# Side-chain swaps in a nanobody against an integrating conjugative element protein

Target, integrating conjugative element protein: MKRILGLIVFVSFQSIGADIYSIDVFVNHEQASRVKNCHDNCQIYDLDSTEVLLNSFFGELSSDIDEAYSVVEKKLNLPEWKTHEAQIIEAQKTITKAFYLGVKKYPAIVINEKNVIYGITDVARAVNDFMSNEDNR

Starting nanobody (both chains numbered sequentially): EVQLVESGGGLVQPGGSLRLSCAASGFLVFLFLMSWVRQAPGKGLEWIGRIDIEGDTDYNPSLKSLVTISRDNSKNTLYLQMNSLRAEDTATYYCARINFHLSDISFWGQGTTVTVSS

This is the structural model for those sequences.
Amino acid sequence: MKRILGLIVFVSFQSIGADIYSIDVFVNHEQASRVKNCHDNCQIYDLDSTEVLLNSFFGELSSDIDEAYSVVEKKLNLPEWKTHEAQIIEAQKTITKAFYLGVKKYPAIVINEKNVIYGITDVARAVNDFMSNEDNR
Amino acid sequence: EVQLVESGGGLVQPGGSLRLSCAASGFLVFLFLMSWVRQAPGKGLEWIGRIDIEGDTDYNPSLKSLVTISRDNSKNTLYLQMNSLRAEDTATYYCARINFHLSDISFWGQGTTVTVSS
């Protein structure tokens, strides 16, 4: 004895919330400690700039190319460079991902690679906002 | 002073090829995320591709078969090779240094104009 819900009922199709398959959180280093409720299907991206990481290793480089190159060339031979290079590579890939997702400022939470929510770092609040908007559509 | 100067544009026949250059001063190109973009007359900006510190490239899927980004670190110069050019590739082409600050592209060149016409 089934209901028809099968019946159809199925009326309730619209009461099933939207599936969330990805959450991407974009923050700077200071904001990263304030991210909350990033659990399943959630990644946090700390957007320290390439410029900050370069300054950390090379110091402030001269706008004179020959002077800047002289400093850089010496430091590229240091064994520590490989670690710093890896950090810069990761930062550059993160910036590229944010760009692809249409992220224009931070903090930002991107749900399902399409819905961008700015100004909050609590993923549960962002998910609630997303679900409320999907239910009203 | 940071500057990016594009060159190599001009008139080219359909099916032709062009290599654009972007000479940089005031910073070392290989250390930064660099990009090419274009703007056709009356249209918005279209991203072409990027190159990172590792030399890895990524391209707009619609242009991937037509373009190649490279650089020459000894000349502090970024390149865009374009092949099999079509009339719709007529545009002003710019190189850009992309900042960590997502809402702020730090530096653009003046652009170089490519016209593809018979």

All structures were computer-generated, and all effects on binding were predicted from them rather than measured.

## CDR2 and the other loops

Trial 1 applied I53→Q + H101→Y + L102→T to the starting nanobody, the first incumbent, and the variant was predicted to bind far more weakly. In CDR2, I53 had rested against target W81, I88, I89 and Q92, while H101 and L102 in CDR3 only grazed target Y106. The variant could not be placed reliably on the target. A polar glutamine plausibly suited that largely hydrophobic patch poorly, although the swaps were not tested separately.

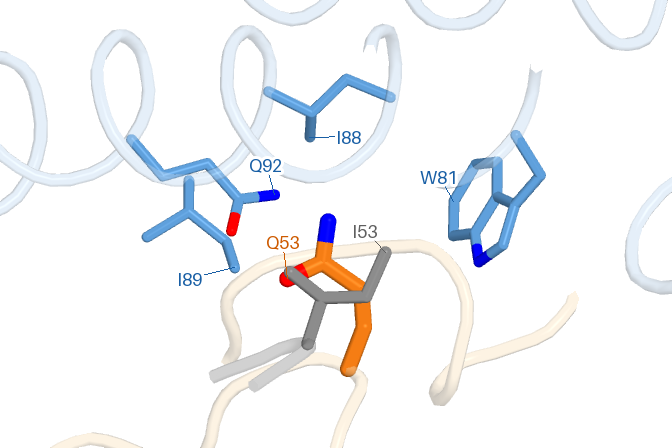
The I53→Q swap beside target W81, I88, I89 and Q92, with the old side chain gray, the new one orange and target residues blue. Here and below, any dashes link polar atoms that lie close in one sampled model; only those that persist from model to model count as bonds in the text.

In trial 2, F27→I + I53→L + D58→S made for a worse predicted binder. Besides I53, these swaps affected F27, at the fringe of target I65, and D58, which lay against target Y100. The modelled complex was too uncertain to show new contacts. Leucine is as hydrophobic as isoleucine but branches differently, so shape may have mattered at position 53, though either accompanying swap could have been responsible.

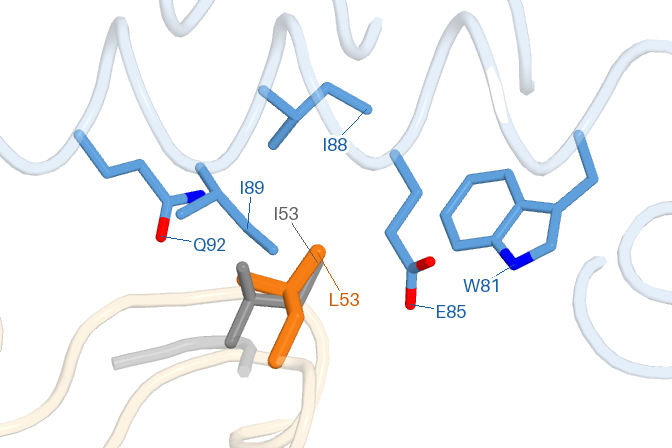
The I53→L swap with target W81, E85, I88, I89 and Q92.

For I53→M + F100→P + H101→P in trial 3, binding was expected to be on par with the incumbent's. M53 retained contact with target W81, I88 and I89, reached target E85 and kept the backbone hydrogen bond to target Q92. In CDR3, P100 still met target L47 and I95, and P101 lay along target K104, K105 and Y106. Nonpolar replacements apparently preserved enough of the fit, but the swaps were not carried forward.

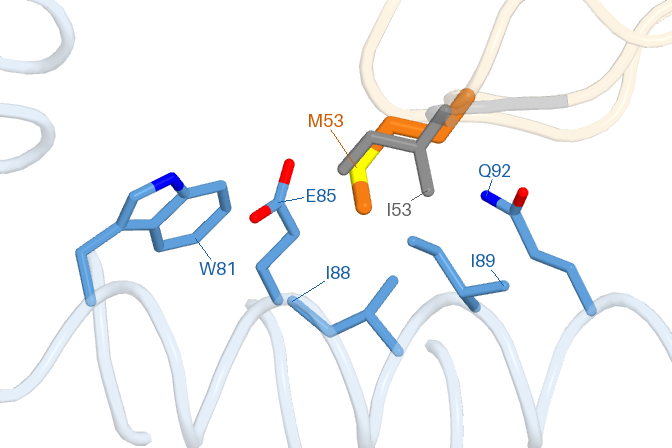
The I53→M swap with target W81, E85, I88, I89 and Q92.

## The CDR1 side of the interface

The F30→I variant of trial 4 was expected to bind the target more weakly than the incumbent. The F30 ring had leaned on target V72 and L76, both helical residues, and no dependable placement emerged for the variant. This single swap suggested that a shorter, β-branched side chain could not cover the same surface, despite being hydrophobic.

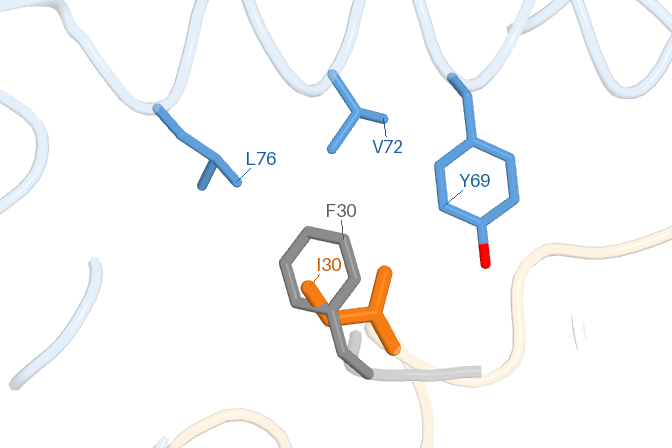
The F30→I swap with target Y69, V72 and L76.

With L31→V + F100→L + L102→R in trial 5, predicted binding suffered severely. L31 had nestled among target L54, F58 and V72, with a backbone hydrogen bond to target Q92. F100 had contacted target L47 and I95, and L102 had skimmed target Y106. The new contacts were unresolved. Shrinking two hydrophobic side chains may have left gaps, but the added charge at position 102 could also have contributed.

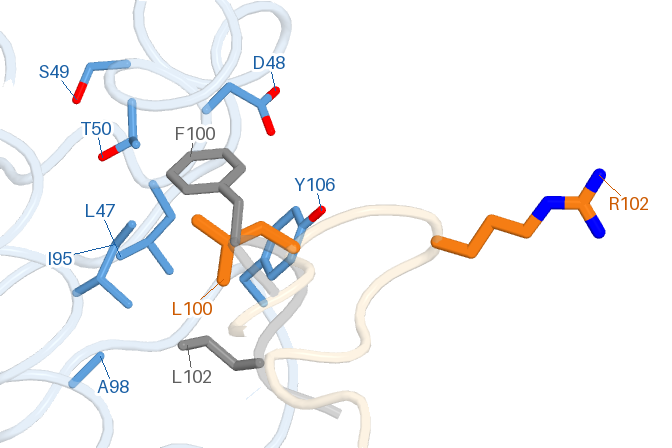
The F100→L and L102→R swaps with target residues including L47, I95, A98 and Y106.

The binder bearing L31→M + E54→D + S103→M, in trial 6, fell far short of the incumbent in predicted binding. L31 was again replaced, along with E54, which had rested on target I89, and S103, which only brushed target K104. No trustworthy binding geometry resulted. Flexible, unbranched methionine may have filled leucine's site poorly, but its effect could not be separated from those of the other swaps.

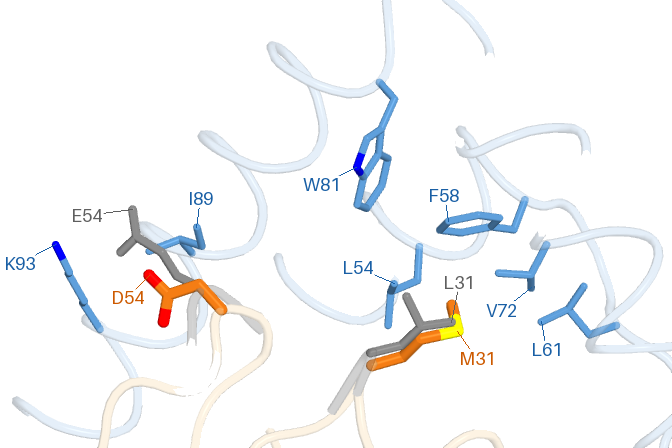
The L31→M and E54→D swaps with target residues including L54, F58, V72, I89 and K93.

Trial 7 made the single swap G26→S, and the variant was predicted to bind more tightly than the incumbent. G26 had sat at the edge of the interface near target S63 and I65. Serine remained peripheral, adding only a faint contact with target S62, so the contacts did not explain the gain. Replacing glycine may have restrained the CDR1 backbone. This variant became the incumbent.

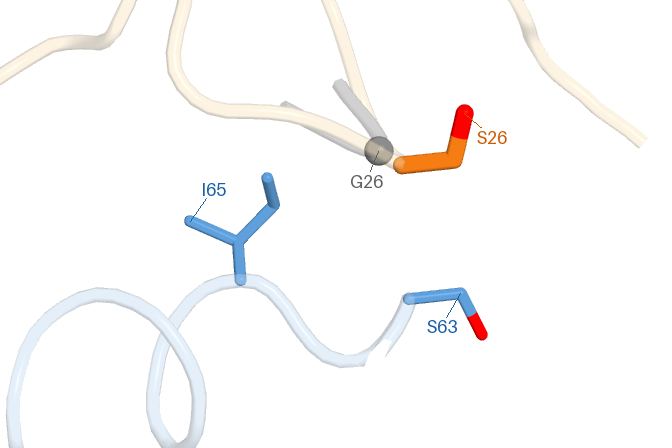
The G26→S swap with target S63 and I65.

## Around target T96 and F99

In trial 8, R50→D made for a better predicted binder. In the incumbent, this CDR2 arginine lay against target T96 and F99. Aspartate gave up the latter contact but still touched target T96 and formed a hydrogen bond with it. Framework residues W47 and P61 gained contacts with target T96 and Y100, respectively, while the losses included a salt bridge from E54 to target K93. A shorter side chain may have let the framework settle closer. D50 was carried forward with S26.

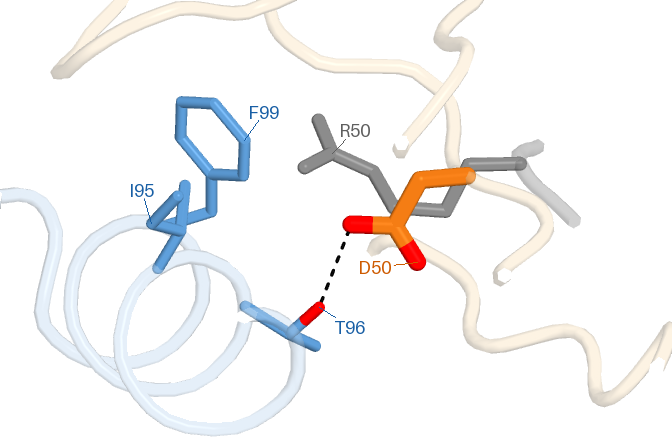
The R50→D swap with target I95, T96 and F99.

For I98→L in trial 9, expected binding was about level with the incumbent's. This CDR3 position kept its contact with target F99 and added target I95, while F100 gained target A98, F99 and V103. Either aliphatic side chain seemed adequate for this hydrophobic surface, and the extra contacts brought no evident advantage. I98 stayed.

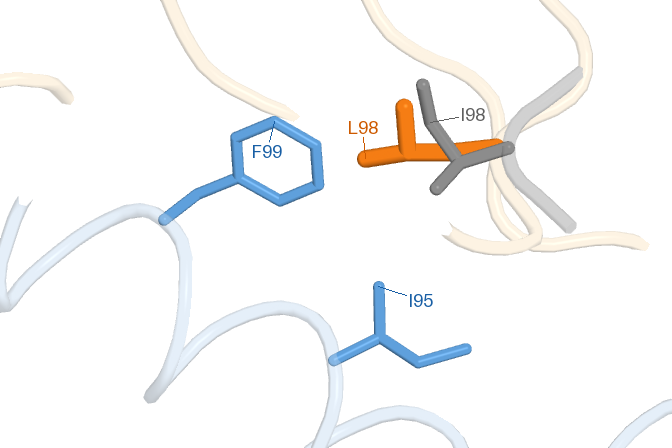
The I98→L swap with target I95 and F99.

The D58→I variant of trial 10 was expected to bind about as tightly as the incumbent. There, D58 touched target T96, and isoleucine reached target Y100 as well. The negative charge at this CDR2 position thus appeared dispensable, but the added nonpolar contact made no clear difference, and the incumbent stood.

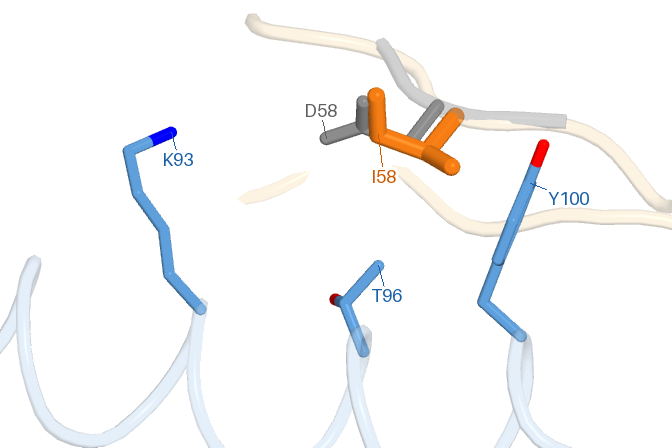
The D58→I swap with target K93, T96 and Y100.

## CDR1 and the flank of CDR2

With L28→W in trial 11, computed binding suffered heavily. L28 had fitted against target A68, Y69 and V72. Tryptophan instead lay on target S63, I65 and A68 and hydrogen-bonded to the backbone of target S62. The nanobody shifted: F30 found new partners but left target L76, L33 left target I95, and W47 left target T96. The indole was probably too bulky for leucine's site, and its hydrogen bond did not make up for the displacement.

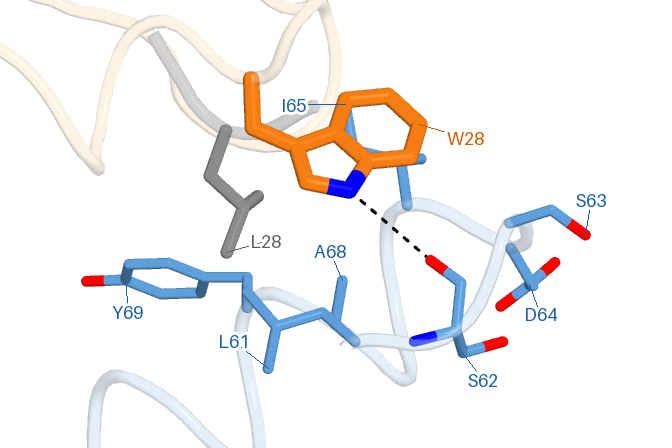
The L28→W swap with target residues including S62, S63, I65, A68 and Y69.

In trial 12, the binder bearing F27→Y + L31→V + D56→R was predicted to underperform the incumbent by a wide margin. Y27 reached target Y69, but V31 lost target F58 and the backbone hydrogen bond to target Q92, and scarcely met target V72. R56 exchanged aspartate's salt bridge to target K93 for one to target E85. The nanobody shifted here too, separating L28 from target Y69 and F30 from target L76. Valine may have been too short, consistent with trial 5, though neither trial isolated it.

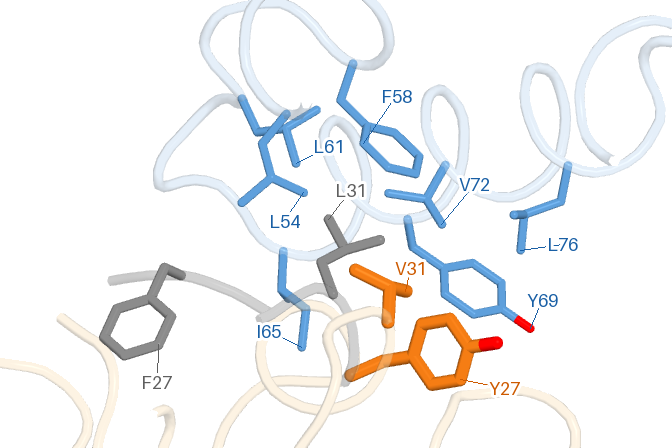
The L31→V and F27→Y swaps with target residues including L54, F58, I65, Y69 and V72.

Trial 13 tested D58→F, and variant and incumbent were predicted to bind about equally. Like isoleucine earlier, phenylalanine kept the contact with target T96 and extended to target Y100. Acidic, aliphatic and aromatic residues had now fared alike, suggesting a permissive position. The swap was not retained.

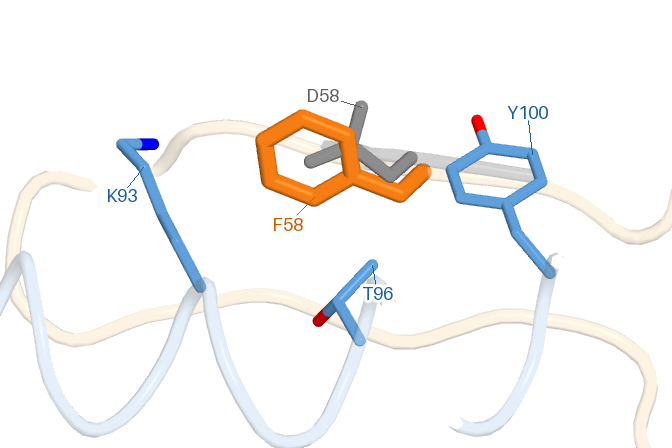
The D58→F swap with target K93, T96 and Y100.

In trial 14, F32→Y + D58→I + H101→P made for a better binder in the predictions. Y32 stayed against target L54, P101 stayed against target Y106, and I58 spanned target T96 and Y100. Elsewhere, E54 regained its salt bridge to target K93, and F100 gained target A98 and F99. Tyrosine added a hydroxyl, and proline may have stiffened CDR3, but neither was tested alone, and D58→I by itself had been neutral. The gain could be assigned only to the combination, and all three swaps entered the incumbent.

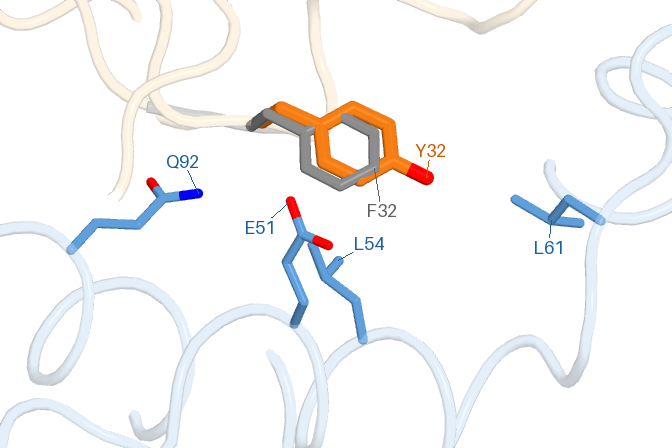
The F32→Y swap with target E51, L54, L61 and Q92.

For L31→S in trial 15, binding was expected to be far weaker than the incumbent's. Leucine had contacted target F58 and V72 while its backbone bonded to target Q92; the serine variant could not be positioned with confidence. A small polar side chain presumably left that hydrophobic surface uncovered. This trial isolated position 31, making it a likelier contributor to the large losses in trials 5, 6 and 12.

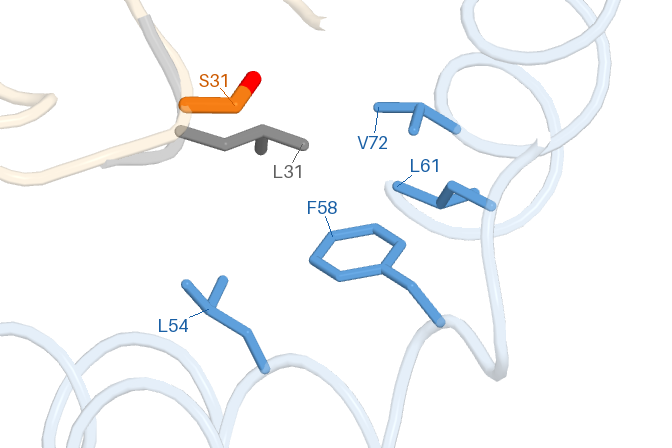
The L31→S variant laid onto the earlier design's pose, with target L54, F58, L61 and V72.

The S26→Y variant of trial 16 was expected to hold the target about as tightly as the incumbent. Tyrosine made fuller contact with target S63, which serine had only brushed, and F30 gained target Y69. The rim of the interface seemed to have room for a large ring without rewarding it. Both residues restrict the backbone more than glycine does, which could explain their similar showing. S26 was kept.

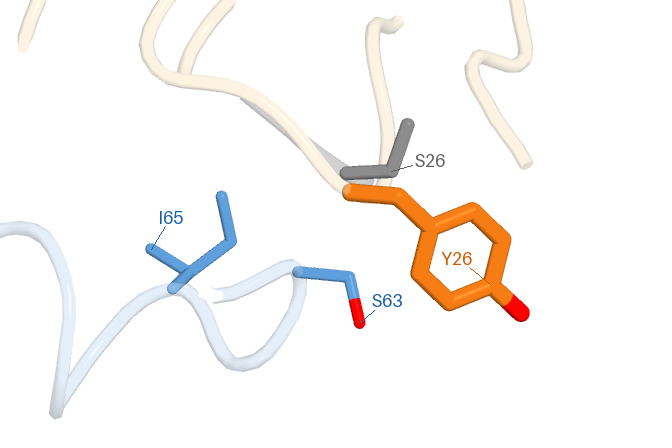
The S26→Y swap with target S63 and I65.

## Binder position 50

With the reversion D50→R in trial 17, predicted binding suffered. Arginine, like aspartate, touched target T96 and hydrogen-bonded to it, so that bond did not distinguish them. However, D52 and E54 lost their salt bridges to target K93, and I53 lost target I89. A long, positive side chain may have disturbed the fit of the otherwise acidic CDR2. The result agreed with trial 8, although there aspartate had been favored despite the loss of the E54 bridge.

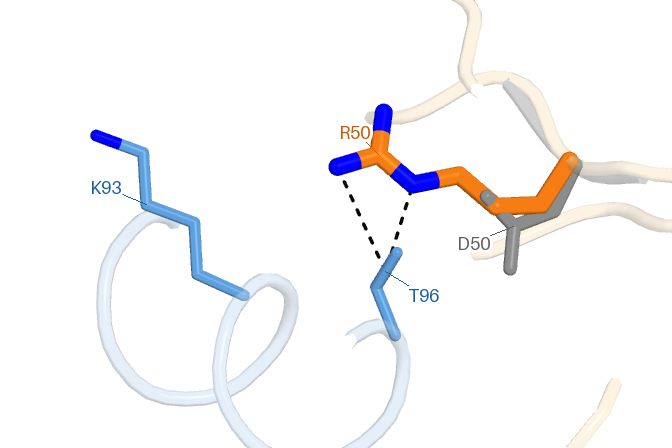
The D50→R swap with target K93 and T96.

The binder bearing D50→Y, in trial 18, underperformed the incumbent in modelled binding. Tyrosine lay against target T96 and F99, and L33 gained a contact with target T96, but the hydrogen bond from position 50 disappeared. With both a large neutral residue and a large basic one trailing aspartate, the site appeared to prefer small size, negative charge or both. D50 remained.

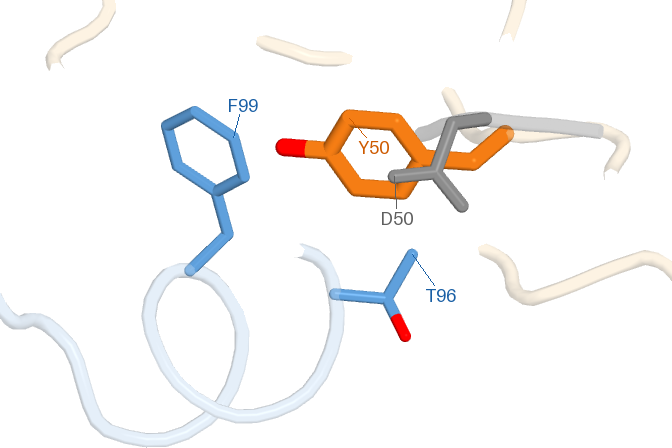
The D50→Y swap with target T96 and F99.

## The whole interface

The best design of the series was the trial 14 variant, which differed from the start by G26→S + F32→Y + R50→D + D58→I + H101→P. It was predicted to bind far better than the starting nanobody, and its interface was modelled with confidence.

Final nanobody: EVQLVESGGGLVQPGGSLRLSCAASSFLVFLYLMSWVRQAPGKGLEWIGDIDIEGDTIYNPSLKSLVTISRDNSKNTLYLQMNSLRAEDTATYYCARINFPLSDISFWGQGTTVTVSS

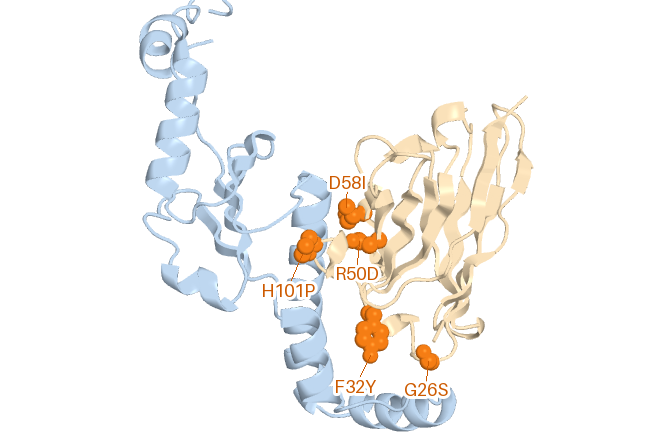
The whole final complex, with the target pale blue, the binder pale orange and side chains that differ from the start as orange spheres.

## What the target wants from a binder

The predictions favored closely fitted hydrophobic side chains in CDR1: L28 against target I65, A68, Y69 and V72, F30 against target L76, and L31 against target F58 and V72. In CDR2, they favored a nonpolar residue at position 53 for target W81, I88 and I89, with isoleucine retained and methionine tolerated in one combination. Binder positions 31 and 53 also made backbone hydrogen bonds to target Q92.

Aspartate was the preferred partner for target T96 at position 50, and the nearby acids D52, E54 and D56 formed modelled salt bridges to target K93. W47, I98, F100 and L102 supplied nonpolar contacts around target F99. Serine was favored over glycine at position 26, where tyrosine did about as well as serine. Y32, I58 and P101 were favored as a set, though position 58 alone accepted varied side chains.

The predictions argued against tryptophan at position 28, isoleucine at 30, and arginine or tyrosine at 50. Above all, they argued against replacing L31, since every variant lacking it fared far worse. Added contacts alone were a poor guide: they often left predicted binding unchanged and did not compensate when the established hydrophobic fit was displaced.